Our target was the endoribonuclease HigB from Brevundimonas: MEIKSFKSKGLKALYKAEKGETVKDVPADLTKKLQAQLTLLQSASNIHQIVSMGMWKVHELKPKSSGKWSMWVTGNYRLTFWLDPDTNAISDVDLEDYH

Our starting binder was an antibody Fv: VH: QVQLVQSGAEVKKPGASVKVSCKASGYTSPVYLDHWVRQAPGQGLEWMGYILPLLGITKYHQNFKDRVTMTRDTSISTAYMELSRLRSDDTAVYYCARSFVDANTPALKVYWGQGTTVTVSS VL: DIVMSQSPSSLSASVGDRVTITCKSSQSLLYDLLNINLLAWYQQKPGKSPKLLIYWASSRASGVPDRFSGSGSGTDFTLTISSLQPEDFATYYCQQTRGLPTFGQGTKLEIK

A model of the two together, with the target as the first chain:
Amino acid sequence: MEIKSFKSKGLKALYKAEKGETVKDVPADLTKKLQAQLTLLQSASNIHQIVSMGMWKVHELKPKSSGKWSMWVTGNYRLTFWLDPDTNAISDVDLEDYH
Amino acid sequence: QVQLVQSGAEVKKPGASVKVSCKASGYTSPVYLDHWVRQAPGQGLEWMGYILPLLGITKYHQNFKDRVTMTRDTSISTAYMELSRLRSDDTAVYYCARSFVDANTPALKVYWGQGTTVTVSS
Amino acid sequence: DIVMSQSPSSLSASVGDRVTITCKSSQSLLYDLLNINLLAWYQQKPGKSPKLLIYWASSRASGVPDRFSGSGSGTDFTLTISSLQPEDFATYYCQQTRGLPTFGQGTKLEIK
């Protein structure tokens, strides 16, 4: 899916980084998992491909049909993004701390 | 359409290991899962685990977690399942299966290998 | 683990009969966002690999005859064969993928 924008500057830097390379503003222990999640978002053609695998508690946030999605990273951290249902493009990719 | 061809039958002694291969051909999505499922004689299907080859991520059923290793070699389109510390109740047919959701129509596709018989006997 | 219970374990039927097989899950299989139930039905003939019949509770896989249908939602699911054919004598399995995949114990369909 096309990633149009990042809300997190750290995730934008990580998206461009080499495999395993840590960046400022992203916890070093989350680097590998976040890079894997970003690779999955980029490589999938639609959200059904991601949901069908049953990984990382992927779901749309409430209210239903909000267009905002969440992947569980670890602890209180979530990878969030907005999904355009017509284009399958994603935007405002962010790392949220739900502590 | 995807075709999965598995390695040949194996006879093993208790305590040994077995490594079954599953070679894929044909078109697939870049996002897919390779599952391993076994079936003991006269018994039902038992899911063992999967690998996501894109990322190398594995998930194993708790019954196999400490004895199974699932790997892949994407350069030859081949998945592997290795089961260690074999015992007689590991005698079964071992299947690989590839699942993915079609990119254009959201439709689930699942393709199965022909199965590999593993016999564990003294 | 989500436990899958099939009923009956076996049945005998004649060509032309209408057959129903049920599957119950220990937890809801509904993925409410897409309004899909992560439940599949497989057919397996002796000595052969399983074949996908139905996915997401009610969608027929490519090449599956329309006499096969799936229904149900949440925890209760049914596979129906509307007019049994000779090639339909097999074992049938349900499988959930809402969590780590698990199969039902199977239903053997035999000729009467």

The site ran along HigB's helices from A36 to M53, with loop residues such as N46, M55 and K64, and W69 on a strand. The heavy chain (HC) covered a hydrophobic patch around L40, M53 and M55, while the light chain (LC) met H48, V51 and E60.

Every structure and outcome here was computed, and none was measured. Binder residues carry HC or LC and are numbered sequentially along each chain; unlabelled residues are HigB's. Each design was built on the incumbent, the best so far.

## Design 1: HC L52V

We began in CDR-H2, where HC L52 lay against M53 and M55. The swap to valine left predicted binding as it was. Valine still reached both methionines, which apparently sufficed. The start remained the incumbent.

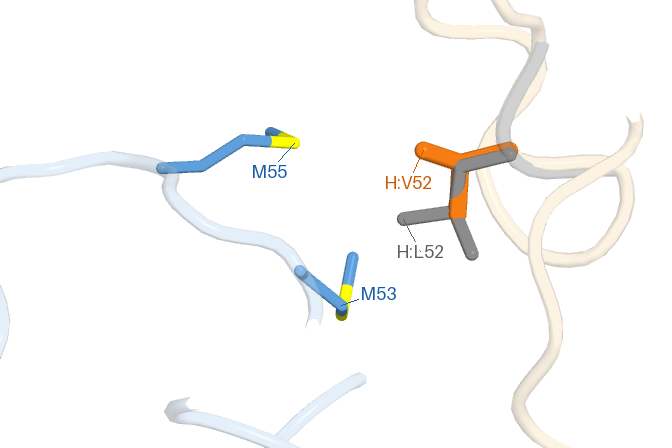
HC L52V beside M53 and M55, with the old side chain gray, the new one orange and target residues blue. Each close-up shows one of several predicted models, with close polar atoms joined by dashes; the text follows the consensus of the predictions, so the two can differ.

## Design 2: LC Y31H

In CDR-L1, LC Y31 touched V51 and hydrogen-bonded to the V58 backbone. With histidine there, computed affinity held. The smaller ring kept V51 but lost the bond, suggesting that the bond contributed little. Tyrosine stayed.

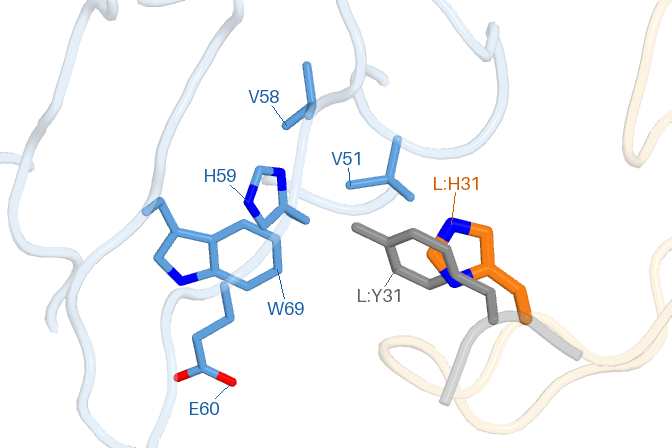
LC Y31H with target V51, V58 and W69.

## Design 3: LC L34F

Nearby, LC L34 rested on H48. The phenylalanine variant was predicted to be neither stronger nor weaker. Its ring also reached I47, V51 and W69, so broader contact did not guarantee improvement. Leucine stayed.

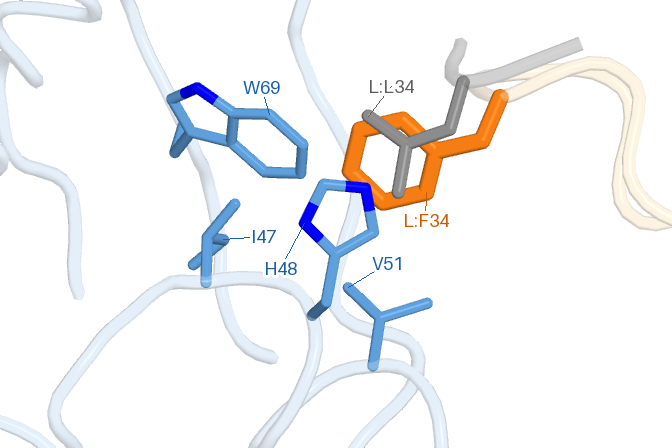
LC L34F among target I47, H48, V51 and W69.

## Design 4: LC R98Y

LC R98, in CDR-L3, had no lasting contact with HigB. Tyrosine, the prediction said, left the antibody binding more tightly, and this became the incumbent. Yet tyrosine made no lasting contact either. W69 traded LC L33 for LC L34 as its partner, but the contacts did not explain the gain.

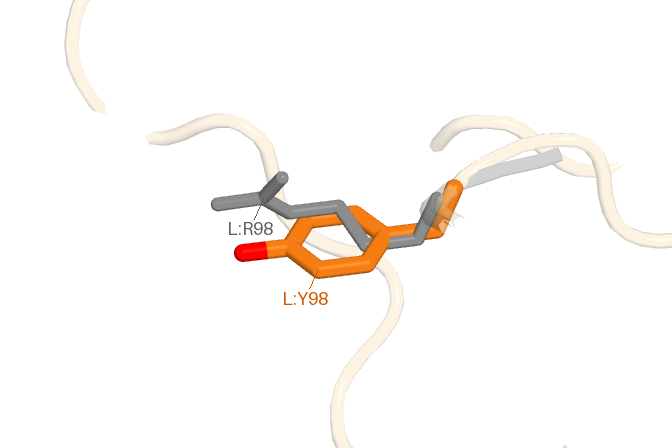
LC R98Y, with no target residue near enough to draw.

## Design 5: LC Y31K

Next, lysine replaced LC Y31, the partner of V51 and the V58 backbone. This CDR-L1 swap left modelled binding unchanged and was not kept. Like histidine, lysine touched V51 without the hydrogen bond, perhaps using its hydrocarbon stem in place of a ring.

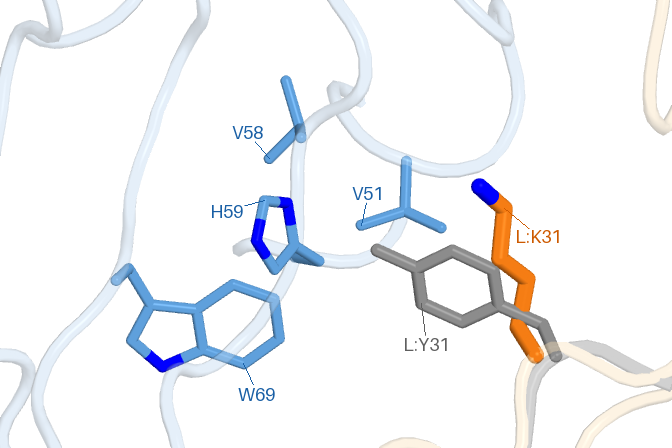
LC Y31K with target V51, V58, H59 and W69.

## Design 6: HC L33Y

In CDR-H1, HC L33 sat against M53. As a result of the swap to tyrosine, predicted affinity fell sharply. Tyrosine only grazed M53, which also lost its packing with HC V31 and HC L52 and its backbone bond to HC Y50. The larger, more polar side chain probably disrupted the whole cluster.

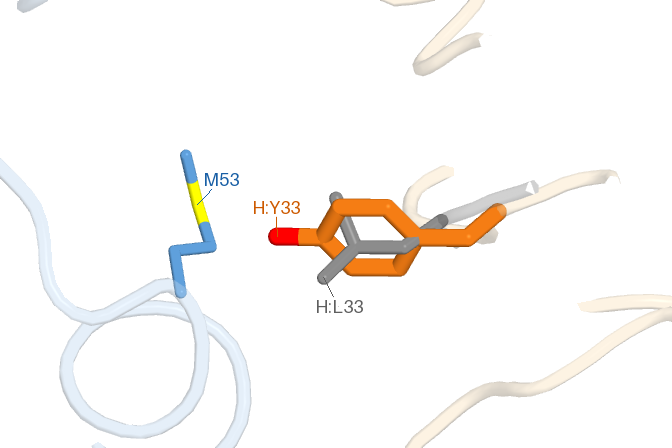
HC L33Y beside target M53.

## Design 7: HC L55K/K59I and LC L34G

In CDR-H2, HC L55 touched A36 and T39, and HC K59 brushed M55. LC L34 now lay among I47, H48, V51 and W69. The triple variant was predicted to be by far the weaker binder. No reliable pose emerged; losing both hydrophobic leucines was a plausible cause, though no swap was isolated.

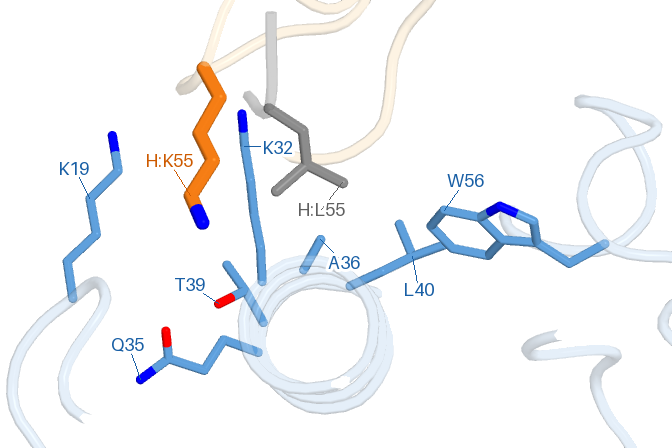
HC L55K, laid onto the earlier design's pose, near target K32, A36, T39 and W56.

## Design 8: HC L55E/V101T and LC Y31D

These swaps replaced HC L55 at A36 and T39, LC Y31 at V51 and V58, and CDR-H3's HC V101 at H48 and Q49. Together they were expected to leave the antibody binding much less tightly. HC T101 gained a hydrogen bond to S52 but lost H48, HC E55 lost T39, and LC D31 scarcely reached V51. Backbone bonds involving M53 and N46 went too. Polar groups seemingly could not replace the lost packing.

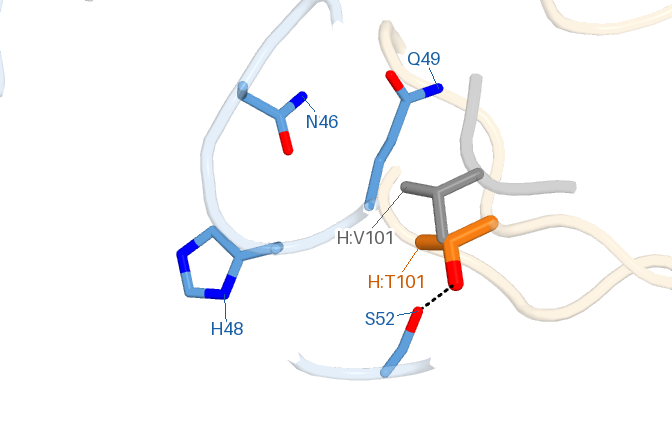
HC V101T with target N46, H48, Q49 and S52.

## Design 9: HC V31L/L55W

HC V31 nestled among L40, S43, A44 and M53, while HC L55 met A36 and T39. Enlarging both CDR residues greatly weakened predicted binding. Tryptophan added K19 and Q35, but M53 lost HC positions 31 and 52 and its bond to HC Y50. As in design 6, extra bulk may have disturbed the fit around M53.

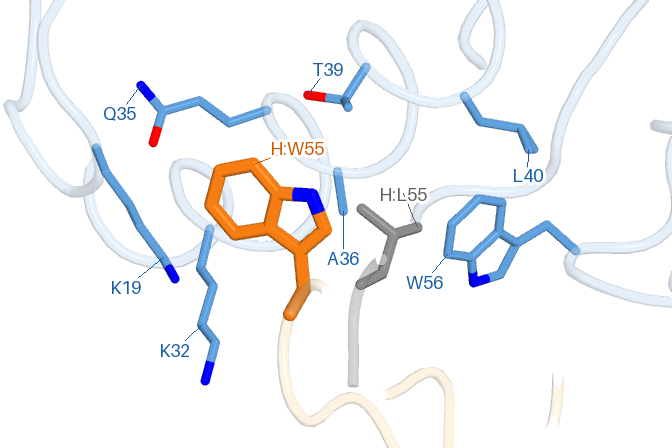
HC L55W with target K19, Q35, A36 and T39.

## Design 10: HC D102A and LC L33S

The backbone of HC D102, in CDR-H3, bonded to N46, and LC L33 touched H59, E60 and K64. With these swaps, computed affinity increased, giving a new incumbent. The pose shifted: the alanine's backbone bonded to S45 and Q49, serine kept E60, and HC V31 left S43, A44 and M53 for T39. A small polar residue may have suited the charged surroundings of E60, but either swap could have been responsible.

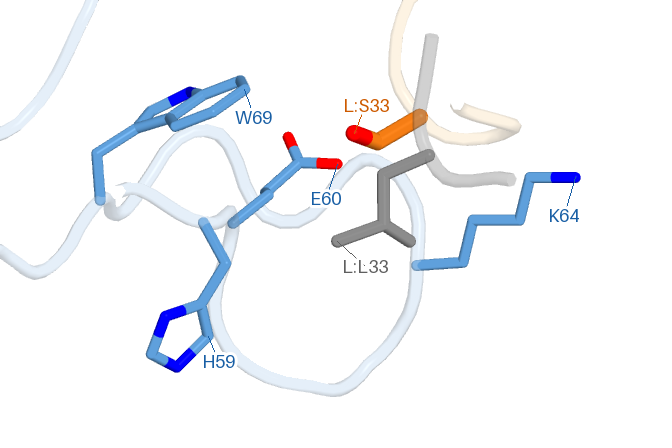
LC L33S with target H59, E60, K64 and W69.

## Design 11: HC P30L/L55Y/L108N

In this pose, HC P30 touched T39, HC L55 met K32, K33 and A36, and CDR-H3's HC L108 lay on S52. The variant was modelled as the weaker binder. Tyrosine hydrogen-bonded to T39 and asparagine to the Q49 backbone, but HC L30 only skimmed the helix, HC L52 lost M55, and HC V101 lost L40. The new bonds perhaps failed to repay that lost packing.

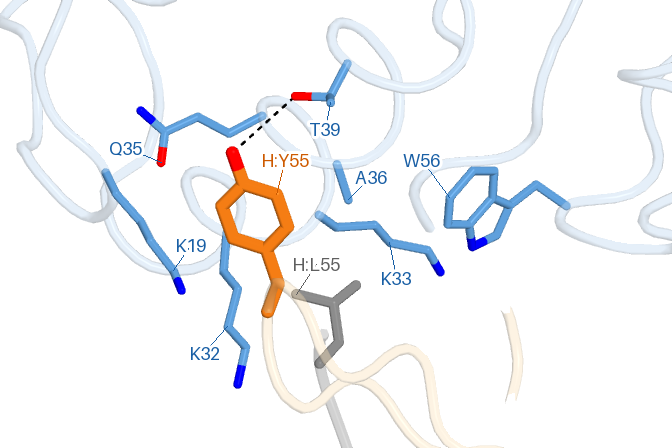
HC L55Y with target K19, K32, Q35, A36 and T39.

## Design 12: HC Y32F and LC S33T/I36T

HC Y32 grazed M53, while in CDR-L1, LC S33 touched E60 and LC I36 touched H48. The swaps were expected to leave binding just as tight, and the incumbent stood. These contacts persisted, and LC T36 added a hydrogen bond to H48. The broadly similar shapes probably preserved the fit.

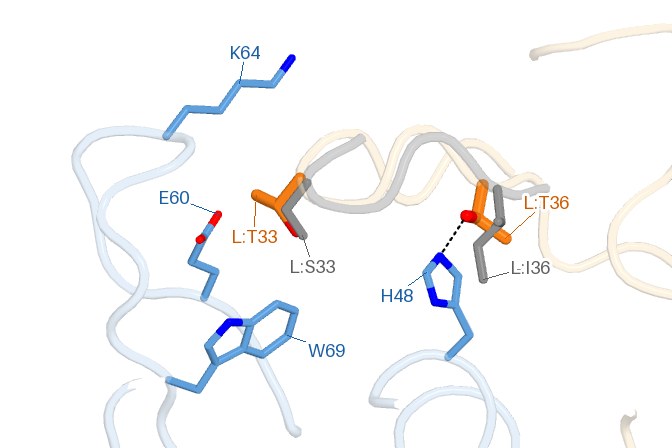
LC S33T/I36T with target H48, E60, K64 and W69.

## Design 13: HC Y50V/F100V and LC I36S

HC Y50 now only brushed G54 and M55, HC F100 brushed M53, and LC I36 rested on H48. Shrinking these CDR residues left predicted binding as it was, so none was changed in the incumbent. Neither valine held a contact, while serine hydrogen-bonded to H48. The rings apparently contributed little in this pose.

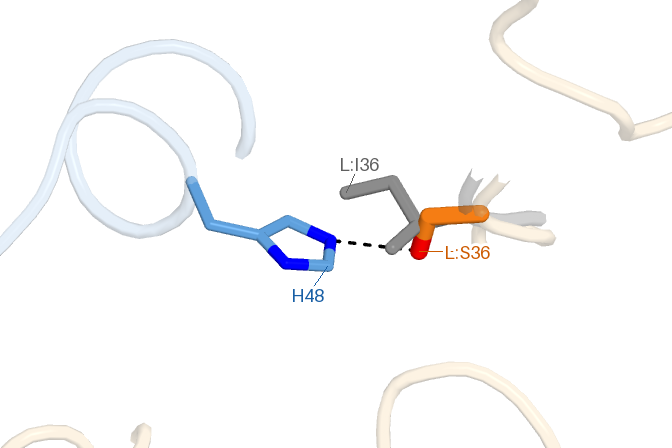
LC I36S beside target H48.

## Design 14: LC L34F/T97L

LC L34 met I47, H48, V51 and W69; LC T97, in CDR-L3, had no stable partner. After the swaps, modelled affinity held, as did the incumbent. Phenylalanine exchanged V51 for L83, and leucine just reached S52. Either hydrophobic side chain again seemed adequate at LC position 34.

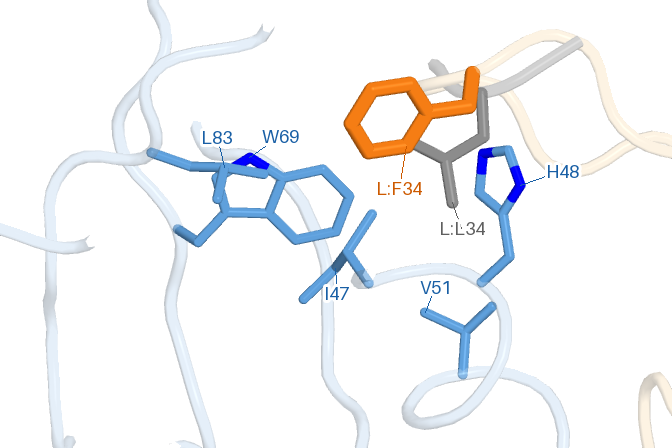
LC L34F among target I47, H48, V51, W69 and L83.

## Design 15: HC S29T/L52F/A102D

HC S29 grazed S43, HC L52 lay on M55 and W56, and the HC A102 backbone bonded to S45 and Q49. This variant was predicted to be the stronger binder and became the incumbent. The pose shifted again. Phenylalanine covered L40, M53 and M55, the restored aspartate's backbone bonded to N46, and threonine brushed Q49. HC V31 regained S43 and A44. Better seating on the hydrophobic patch was a possible reason, with no single swap earning the credit.

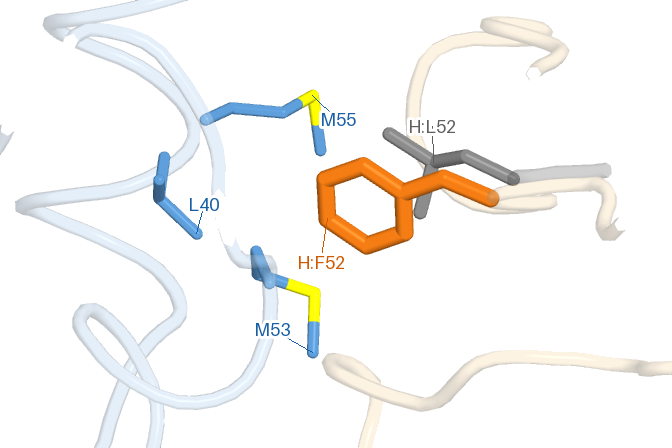
HC L52F with target L40, M53 and M55, the old binder laid onto the new pose.

## Design 16: HC F52L

Here HC F52, against L40, M53 and M55, reverted to leucine. The prediction left the antibody binding just as tightly. Leucine kept both methionines while HC L54 picked up L40, so the previous gain probably did not require the ring. Phenylalanine stayed nonetheless.

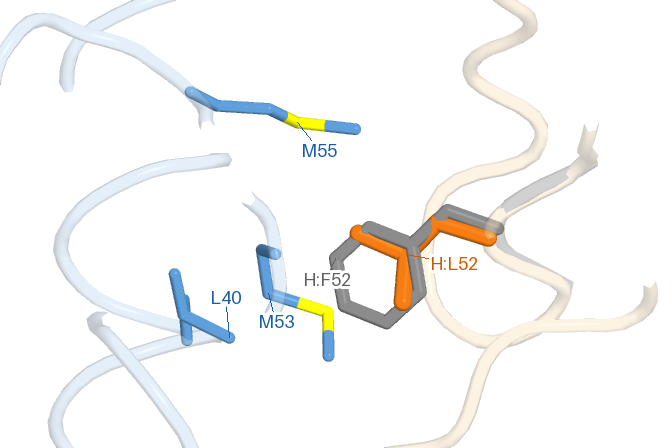
HC F52L with target L40, M53 and M55.

## Design 17: LC D32E

LC D32 formed a salt bridge with K64. The CDR-L1 swap to glutamate left computed binding unchanged. The longer side chain lost the bridge, which may have been worth little, as is common where water competes for the charges. Aspartate stayed.

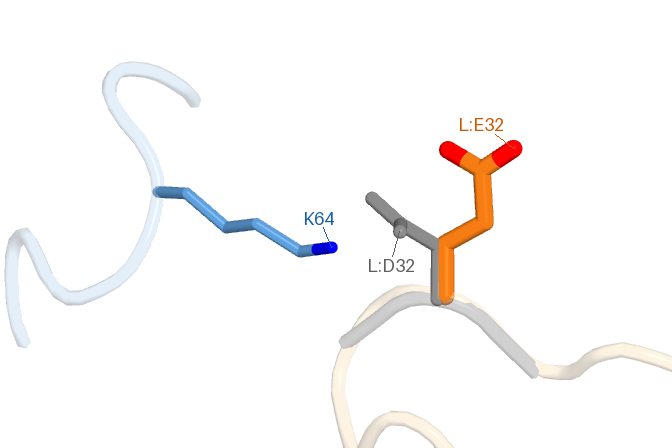
LC D32E near target K64.

## Design 18: HC V31F and LC Y98L

HC V31 touched L40, S43, A44, Q49 and M53, while LC Y98 had no settled contact. As a result of these swaps, predicted affinity decreased. Phenylalanine added I50, HC L54 lost T39, and LC L98 found no steady partner. Crowding at HC position 31 or losing the tyrosine from design 4 could each have been the cause.

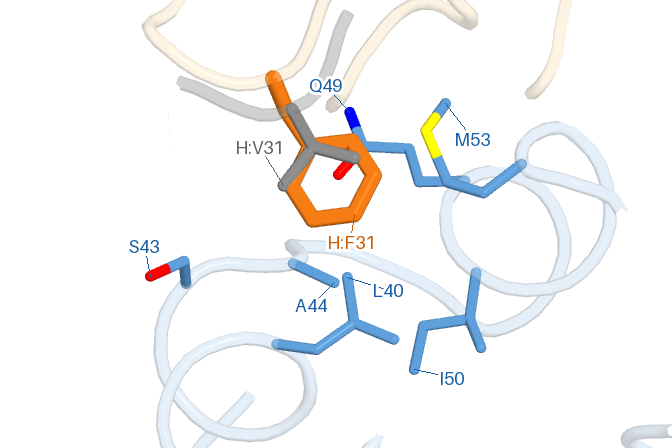
HC V31F among target L40, S43, A44, Q49, I50 and M53.

## What the predictions favored

The best overall was design 15, carrying HC S29T/L52F and LC L33S/R98Y. Its interface was confidently modelled, and its predicted binding was far better than the start's.

Its sequence was: VH: QVQLVQSGAEVKKPGASVKVSCKASGYTTPVYLDHWVRQAPGQGLEWMGYIFPLLGITKYHQNFKDRVTMTRDTSISTAYMELSRLRSDDTAVYYCARSFVDANTPALKVYWGQGTTVTVSS VL: DIVMSQSPSSLSASVGDRVTITCKSSQSLLYDSLNINLLAWYQQKPGKSPKLLIYWASSRASGVPDRFSGSGSGTDFTLTISSLQPEDFATYYCQQTYGLPTFGQGTKLEIK

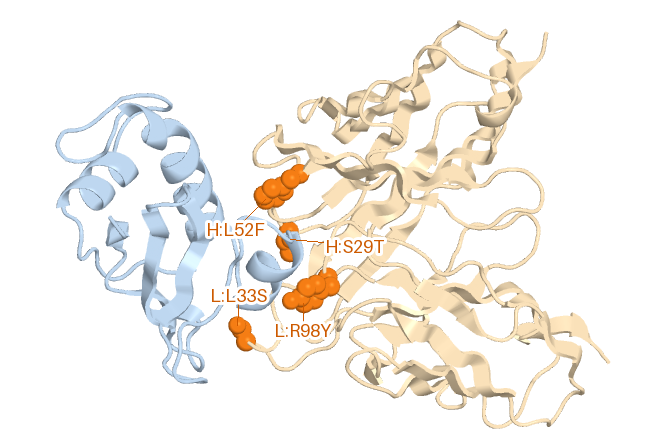
The final complex, with HigB pale blue, the binder pale orange and side chains differing from the start as orange spheres.

So what did HigB want? The predictions favored a close hydrophobic fit around L40, M53 and M55: compact HC V31, HC L33, and a nonpolar HC position 52, where several sizes served. HC L55 covered A36 and T39, and the backbone of HC positions 101 to 103 bonded to Q49 and N46.

On the light chain, they accepted leucine or phenylalanine at LC position 34, against H48 and W69, and preferred tyrosine to arginine at LC position 98 for reasons unseen. LC S33 fitted beside E60, though its benefit was never isolated. The V58 hydrogen bond and the K64 salt bridge each looked dispensable.

They argued most directly against tyrosine at HC position 33. Larger residues at HC position 31, and charged or aromatic ones at HC position 55, also fared poorly, though always alongside other swaps. Above all, the predictions favored preserving the hydrophobic fit over adding bulk or hydrogen bonds at its expense.